# Reading a Binding Surface: A Nanobody Against the Veg Protein

The target is the Veg protein from Bacillota, and the sequence used here may be only one domain of it.

Target sequence: MPDYNAIGEIKDSLEQCVGKKIKLKANGGRKKVIEKEGILENTYPSLFIIRVDESSFSQRFTFNYADVLTKTVELTLIDDKQWNLAAK

Starting nanobody, numbered sequentially along the chain: QVQLQESGGGLVQPGGSLRLSCAASGSTSNIVLTGWYRQAPGKQREQVATIISDGSLWYADSVKGRFTISRDNAKNTVYLQMNSLKPEDTAVYYCNAFFLIGIYLIDSSWGQGTQVTVSS

A model of the two together, with the target as the first chain:
Amino acid sequence: MPDYNAIGEIKDSLEQCVGKKIKLKANGGRKKVIEKEGILENTYPSLFIIRVDESSFSQRFTFNYADVLTKTVELTLIDDKQWNLAAK
Amino acid sequence: QVQLQESGGGLVQPGGSLRLSCAASGSTSNIVLTGWYRQAPGKQREQVATIISDGSLWYADSVKGRFTISRDNAKNTVYLQMNSLKPEDTAVYYCNAFFLIGIYLIDSSWGQGTQVTVSS
């Protein structure tokens, strides 16, 4: 049986993307979909923080790595025109 | 609303030690993480160490093995034990806490910080 850790792989991928622009898509319930563009501000052992800058203030959201695995939140790396890397 | 007060800075020789304190007052029940940050003259504020409510810890590479963050819940205080201090550790040190209101993570206001100076 392979020694596979899907959560660890998600965490490793996100750690490489700290400081980069990302698109988050999260279910808000009742067919609400929250779509935001922000910065992957920090990764921590158990959670990560996304900062969404508005015109006059910043909003911050926190998620567990399991939220990515279960697709409670979906993350897409936004970069220059050359390439996109999906966080997963 | 939570308020944070930094203390414990000072002047110390290279190789020395200091222990910083971040005392919290007000409503502390929703704190998700508390972090130490530092800002040297002419530089951007950088994250140094963080303790999460579940007890997990994070350190910047520049301080790993030298600094230790810890929390005393009875005193509502987070500590930064700084050992083997170097001149490049000279900065104003700040603490900041993040807490949840609904789905949003909100930080405390920045205080004045505590000055740490490492010089021979």

The structures and outcomes described here are all computed; none has been checked by experiment.

## S56->R

The first mutation, S56->R, lies in CDR2 of the nanobody. It replaces a small, polar side chain with a long, positively charged one. The starting design has no reliable modelled placement on the target, so what S56 touches is unknown.

S56->R: predicted to be a worse binder. The variant has no reliable placement either, so contacts cannot explain the result. The starting design remains the working design.

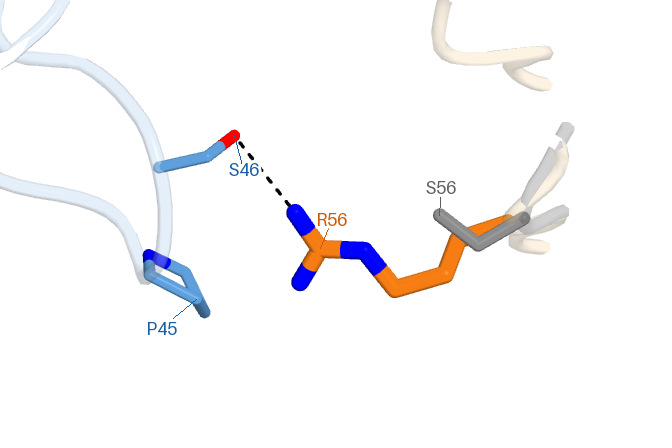
S56->R near the target's P45 and S46, with the old side chain in gray, the new one in orange and the target's residues in blue; the old binder is laid onto the new pose. Each close-up shows one of several predicted models, with close polar atoms joined by dashes; a bond that most other predictions lack is treated as absent in the text.

## Y104->T

Y104 sits in CDR3, the longest of the binder's loops. Y104->T removes a large aromatic ring and leaves a short side chain that keeps a hydroxyl. With the working design still unplaced, the tyrosine's partners are not known.

The annotation for Y104->T reads: probably a worse binder. The threonine cannot be placed with confidence, so the contacts offer no explanation. Y104 stays.

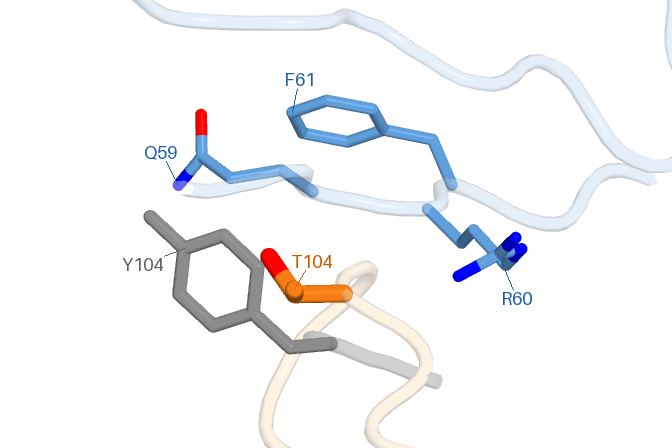
Y104->T, shown with the target's Q59, R60 and F61.

## D54->T

D54 is a CDR2 residue with a negative charge. D54->T gives up that charge for a neutral side chain of similar size that is still polar. Once more, there is no dependable pose to show what the aspartate does.

In terms of binding the target, D54->T presumably makes the binder inferior to the working design. No trustworthy contacts appear for T54, and the cause stays open. The aspartate is kept.

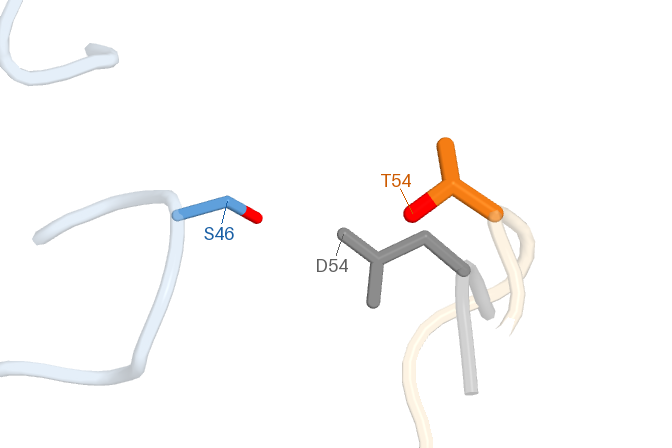
D54->T, shown with the target's S46.

## F99->Y

This variant returns to CDR3. F99->Y keeps the aromatic ring and adds a hydroxyl, making the side chain more polar. The working design gives no reliable view of what F99 touches.

Following F99->Y, this binder is predicted to bind the target more strongly. The complex can now be placed with confidence, yet Y99 itself makes no steady contact with the target. The gain therefore cannot be traced to a new contact at this position. Y99 is carried forward, and the new working design has an interface that can be read.

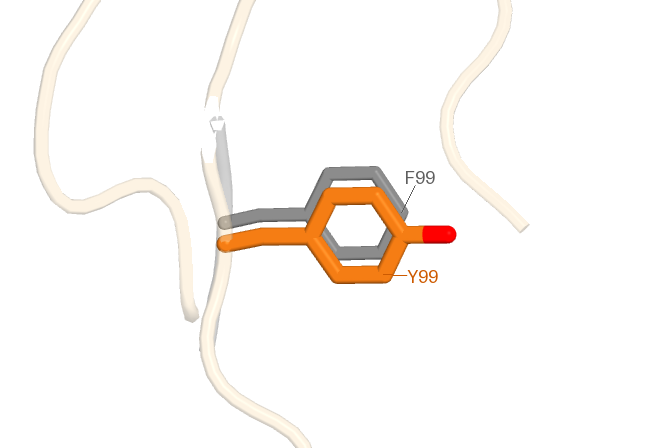
F99->Y, with no target residue close enough to be drawn.

## D54->T, revisited

The same mutation, D54->T, is now made with Y99 in place. In the working design, D54 forms a hydrogen bond with the target's S46.

D54->T: a much worse binder, by prediction. The confident placement is lost, so T54 has no contacts to report. Threonine is also polar, but it lacks the aspartate's charge, which may be part of what this spot needs. D54 stays.

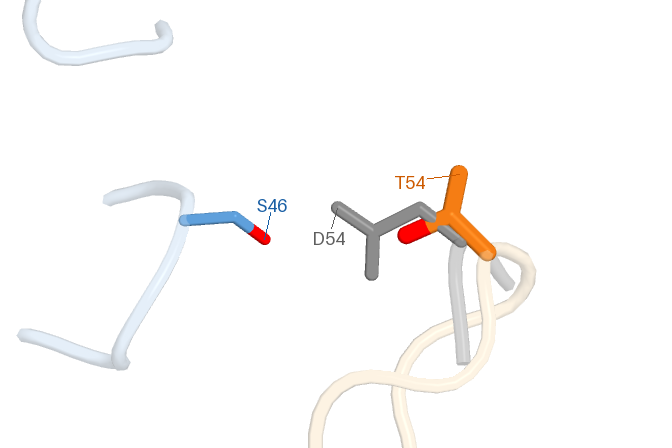
D54->T near the target's S46, with the variant laid onto the earlier design's pose.

## D54->S and I103->V

Two mutations arrive together, D54->S in CDR2 and I103->V in CDR3. D54 holds its hydrogen bond to the target's S46, while I103 rests against the target's F61, one greasy side chain on another. Serine is small and uncharged; valine is isoleucine made slightly shorter.

The annotation for D54->S with I103->V reads: probably a far worse binder. Neither new residue has a reliable position. Losing the charge at 54 could account for much of this, since D54->T alone is also harmful, but the share due to valine cannot be separated. Neither mutation is kept.

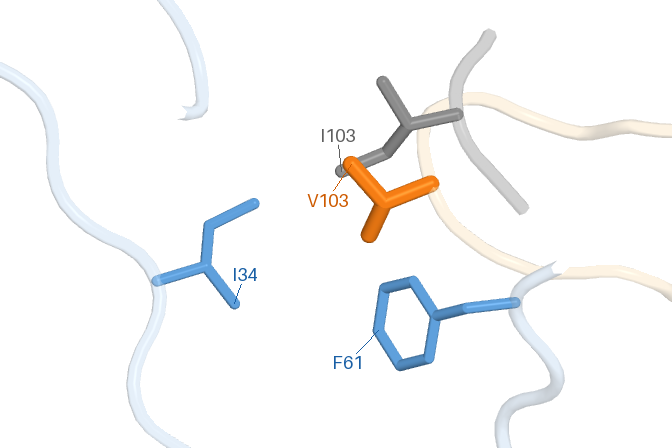
I103->V near the target's I34 and F61, with the variant laid onto the earlier design's pose.

## L57->Y and I103->T

L57->Y in CDR2 comes with I103->T in CDR3. L57 only grazes the target's P45, whereas I103 lies against F61. The first mutation adds an aromatic ring at the edge of the contact, and the second puts a polar group where a greasy one sat.

In terms of binding the target, the pair presumably makes the binder far inferior to the working design. The pose is no longer reliable. Threonine's polarity is a poor match for F61 and may contribute, though the effect of L57->Y is not isolated. L57 and I103 remain.

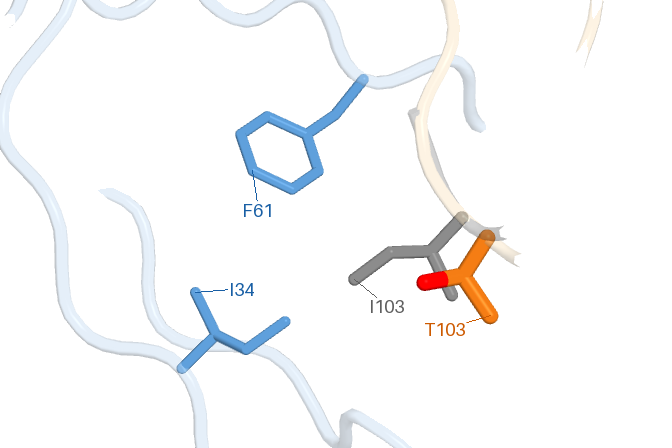
I103->T, shown with the target's I34 and F61.

## I52->M and W58->F

Both of these mutations are in CDR2. I52 lies against the target's Y44 and L47, and W58 against Y44 and P45. I52->M exchanges a compact, branched side chain for a longer, more flexible one, while W58->F keeps an aromatic ring but a smaller one.

Following I52->M and W58->F, this binder is predicted to bind the target much more weakly. Neither new side chain can be placed confidently. Both remain greasy, so a poorer fit in size or shape is a likelier reason than polarity, but the two effects cannot be told apart. I52 and W58 are retained.

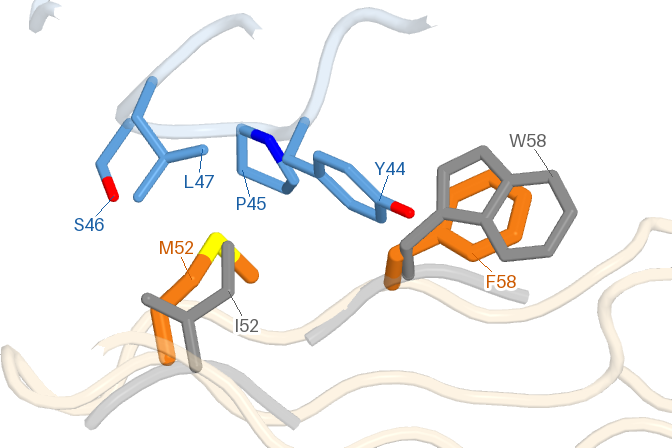
I52->M and W58->F, shown with the target's Y44, P45, S46 and L47.

## Y104->I

In the working design, the CDR3 residue Y104 touches the target's Q59 and F61. Y104->I keeps a greasy side chain but removes both the ring and the hydroxyl.

Y104->I: a much worse binder, the models suggest. The confident pose disappears. Isoleucine can be greasy against F61 but cannot offer an aromatic surface, which probably matters here. Y104 stays.

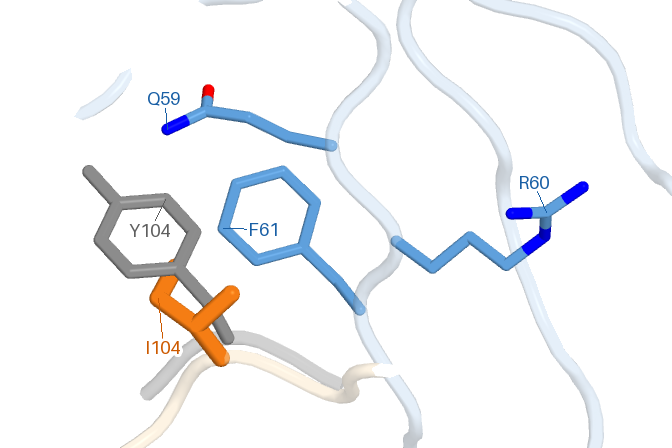
Y104->I, shown with the target's Q59, R60 and F61.

## I52->V

I52 in CDR2 is in contact with the target's Y44 and L47. I52->V trims the side chain by a single carbon and preserves its branched, greasy character.

The annotation for I52->V reads: probably a worse binder. V52 still meets L47 but no longer reaches Y44. The shorter side chain plausibly covers too little of the surface. The isoleucine is kept.

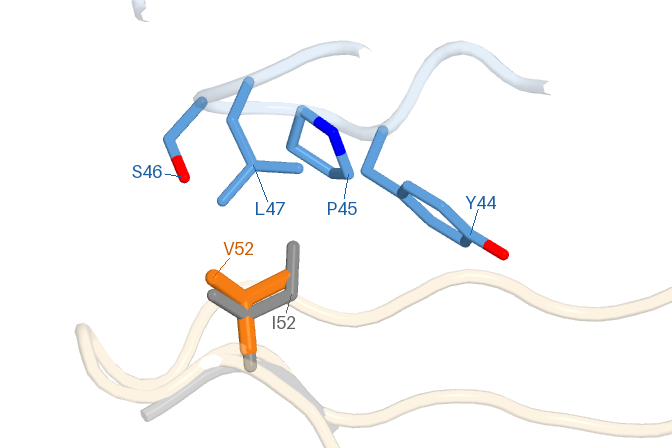
I52->V, shown with the target's Y44, P45, S46 and L47.

## I103->W

I103, in CDR3, rests against the target's F61. I103->W brings in a much larger aromatic side chain, which could in principle pair with that phenylalanine.

In terms of binding the target, I103->W presumably makes the binder far inferior to the working design. The tryptophan has no dependable placement. Its bulk is the likely problem, as it may not fit in the space isoleucine fills. I103 remains.

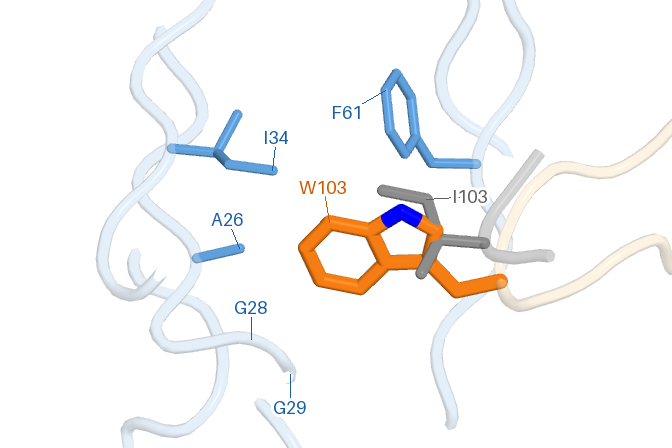
I103->W, shown with the target's A26, G28, G29, I34 and F61.

## I52->A

At the CDR2 position that touches the target's Y44 and L47, I52->A cuts the side chain down to a single methyl group.

Following I52->A, this binder is predicted to bind the target much more weakly. No reliable pose survives. Alanine is probably too small to cover the greasy surface that isoleucine covers. I52 stays.

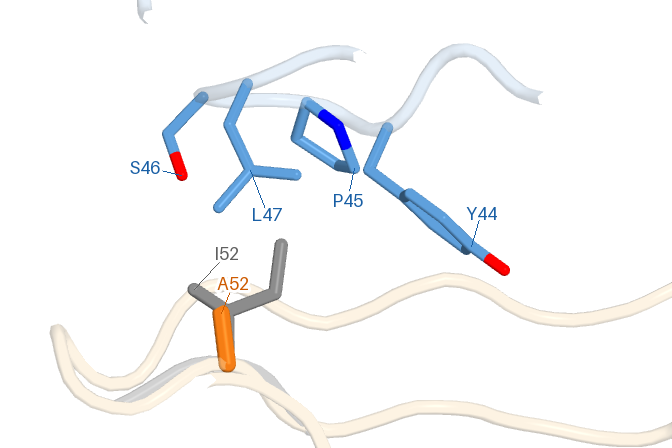
I52->A near the target's Y44, P45, S46 and L47, with the variant laid onto the earlier design's pose.

## S56->A

S56, in CDR2, forms a hydrogen bond with the target's S46. S56->A barely changes the size of the side chain but removes its hydroxyl.

S56->A: a worse binder, by prediction. A56 cannot be placed with confidence. Alanine's side chain cannot hydrogen-bond, which may explain the loss. The serine is kept.

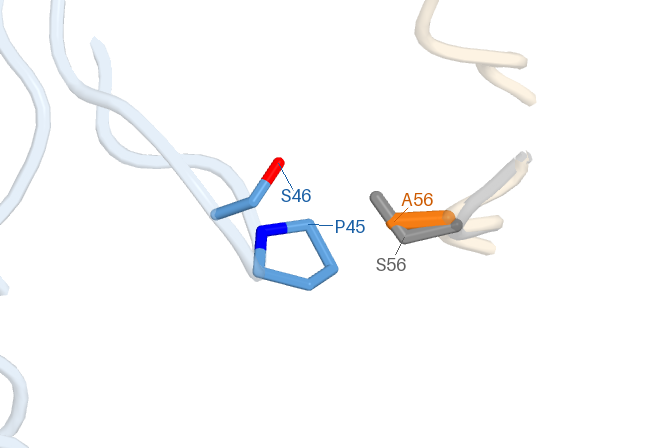
S56->A, shown with the target's P45 and S46.

## L33->A

L33 is a CDR1 residue, and it lies against the target's Y44. L33->A removes most of its greasy bulk.

The annotation for L33->A reads: probably a far worse binder. The confident placement is gone. Alanine likely leaves the tyrosine's ring poorly covered. L33 stays.

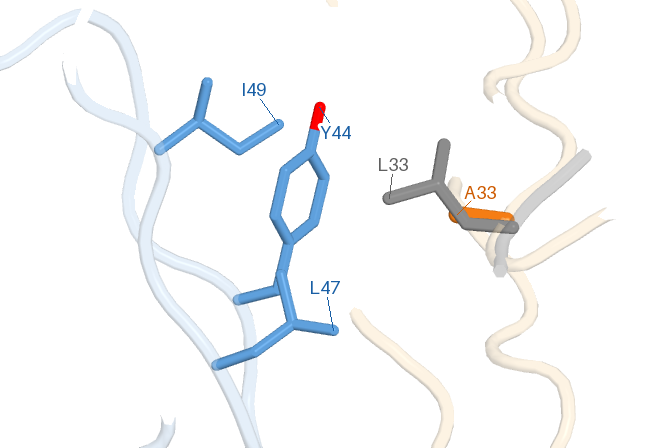
L33->A, shown with the target's Y44, L47 and I49.

## L105->I

L105, in CDR3, touches the target's I49, R60 and T62, and its backbone hydrogen-bonds with the backbone of R60. L105->I leaves size and greasiness almost untouched and changes only where the side chain branches.

In terms of binding the target, L105->I presumably makes the binder far superior to the working design. I105 now meets Q59 and F61 instead. Its neighbors move too: I103 leaves F61 for G28, while Y104 gives up its contacts with Q59 and F61 and gains a backbone-to-backbone hydrogen bond with T62. In CDR2, I52 also reaches P45. So small a chemical change suggests that the benefit comes from the loop's new arrangement rather than from the side chain alone. I105 is carried forward.

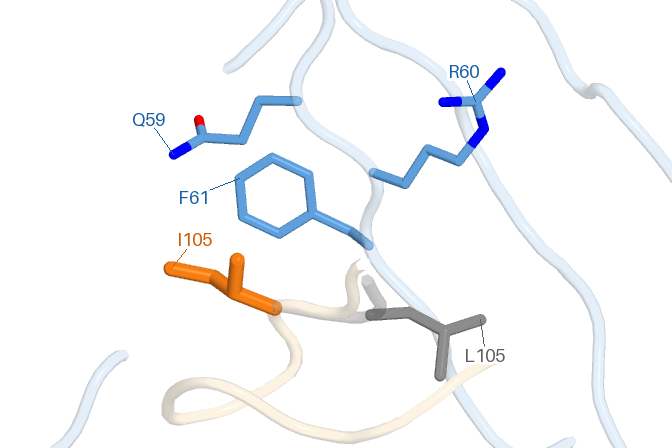
L105->I near the target's Q59, R60 and F61, with the old binder laid onto the new pose.

## S56->N and F98->D

S56->N in CDR2 is paired with F98->D in CDR3. S56 hydrogen-bonds to the target's S46, and F98 rests against I49 and R60. Asparagine is larger than serine but still polar; aspartate trades an aromatic ring for a negative charge.

Following S56->N and F98->D, this binder is predicted to bind the target about as strongly as before. N56 loses the bond to S46 and lies against P45. D98 forms salt bridges with the target's R60 and K88, and the binder's Y37, R45 and N96 also make contact with K88. W58, however, loses P45. The new charge pairing may offset the lost contacts, but the two mutations are not separated. Neither is carried forward.

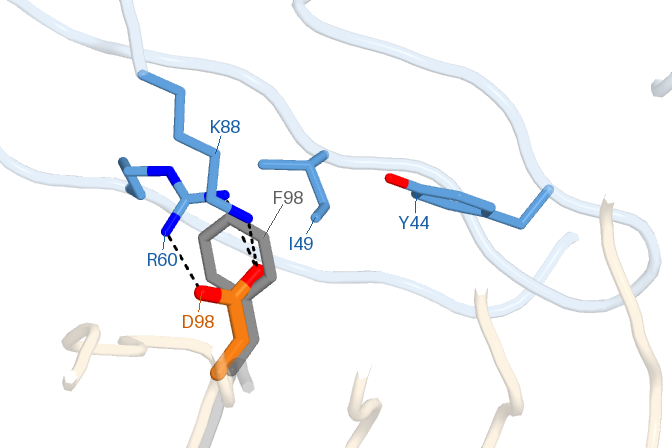
F98->D, shown with the target's Y44, I49, R60 and K88.

## Y104->Q

In the rearranged CDR3, Y104 shares a backbone-to-backbone hydrogen bond with the target's T62 and lies against F63. Y104->Q replaces the ring with a flexible, polar side chain.

Y104->Q: a much worse binder, the models suggest. The reliable pose is lost. Glutamine has no aromatic surface to set against F63, a probable cause. Y104 stays.

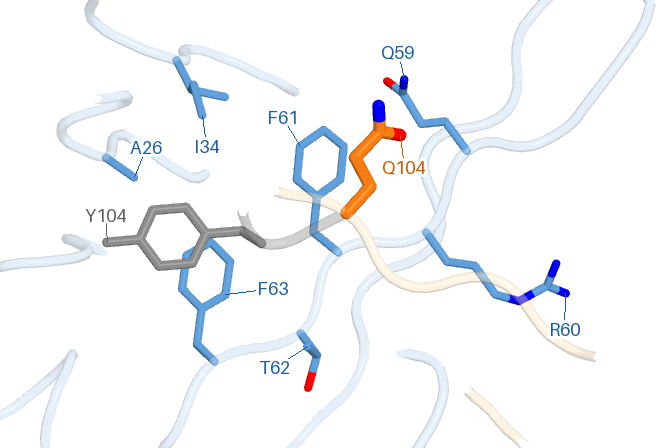
Y104->Q near the target's A26, I34, Q59, R60, F61, T62 and F63, with the variant laid onto the earlier design's pose.

## L100->R and I105->E

Both mutations fall in CDR3. L100 just brushes the target's T62, and I105 touches Q59 and F61. L100->R introduces a positive charge, and I105->E a negative one, each in place of a greasy side chain.

The annotation for L100->R with I105->E reads: probably a better binder. R100 still only brushes T62. E105 hydrogen-bonds to Q59 and keeps its contact with F61. Elsewhere, Y104 gains A26 and F61 and S56 gains P45, while I52 loses P45. The polar match between E105 and Q59 may help, but no variant tests either mutation alone. Both are carried forward.

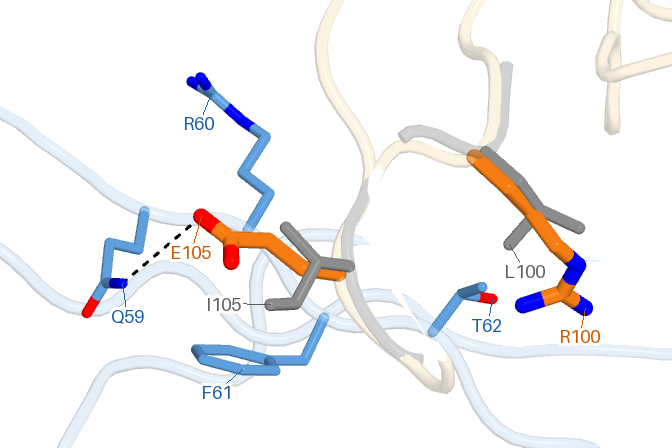
L100->R and I105->E, shown with the target's Q59, R60, F61 and T62.

## The final design

The best design overall carries F99->Y, L100->R and, at position 105, glutamate in place of the original leucine. It is predicted to be a far better binder than the starting design.

Final nanobody: QVQLQESGGGLVQPGGSLRLSCAASGSTSNIVLTGWYRQAPGKQREQVATIISDGSLWYADSVKGRFTISRDNAKNTVYLQMNSLKPEDTAVYYCNAFYRIGIYEIDSSWGQGTQVTVSS

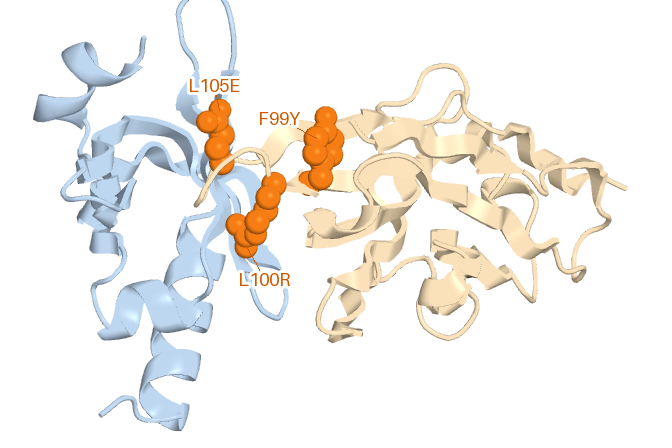
The whole final complex, with the target in pale blue, the binder in pale orange and the side chains that differ from the start as orange spheres.

## What this target wants from a binder

The predictions favor a binder that covers two neighboring stretches of the target. The first, Y44 to L47, is met mainly by CDR2. Here I52 should stay a full-sized, branched, greasy residue: valine is predicted to be worse and alanine far worse. L33 from CDR1 should also keep its bulk against Y44. W58 lies against P45, but its only replacement came paired with a change at I52, so its own importance is unproven.

S46 calls for polar partners. D54 appears to need its negative charge, since threonine fails in two backgrounds and serine fails alongside another mutation. At S56, arginine and alanine are both predicted to be worse. Asparagine is tolerated when paired with F98->D, so the serine's hydrogen bond may not be indispensable.

The second stretch, Q59 to F63, belongs to CDR3. Y104 is the clearest requirement: threonine, isoleucine and glutamine all do worse, which favors an aromatic ring beside F61 and F63. I103 favors a medium-sized greasy side chain. Tryptophan alone is far worse, and valine and threonine fail too, though only in combination with other mutations. Position 105 accepts isoleucine, and then glutamate together with R100, so polarity facing Q59 is promising but not isolated. F98 covers I49 and R60, and an acid there may gain R60 and K88 instead.

What to avoid, on these predictions, is trimming the greasy contacts at 33 and 52, overfilling 103, removing the ring at 104 or neutralizing 54. F99->Y adds a caution: a mutation can help without touching the target, for reasons the contacts do not show.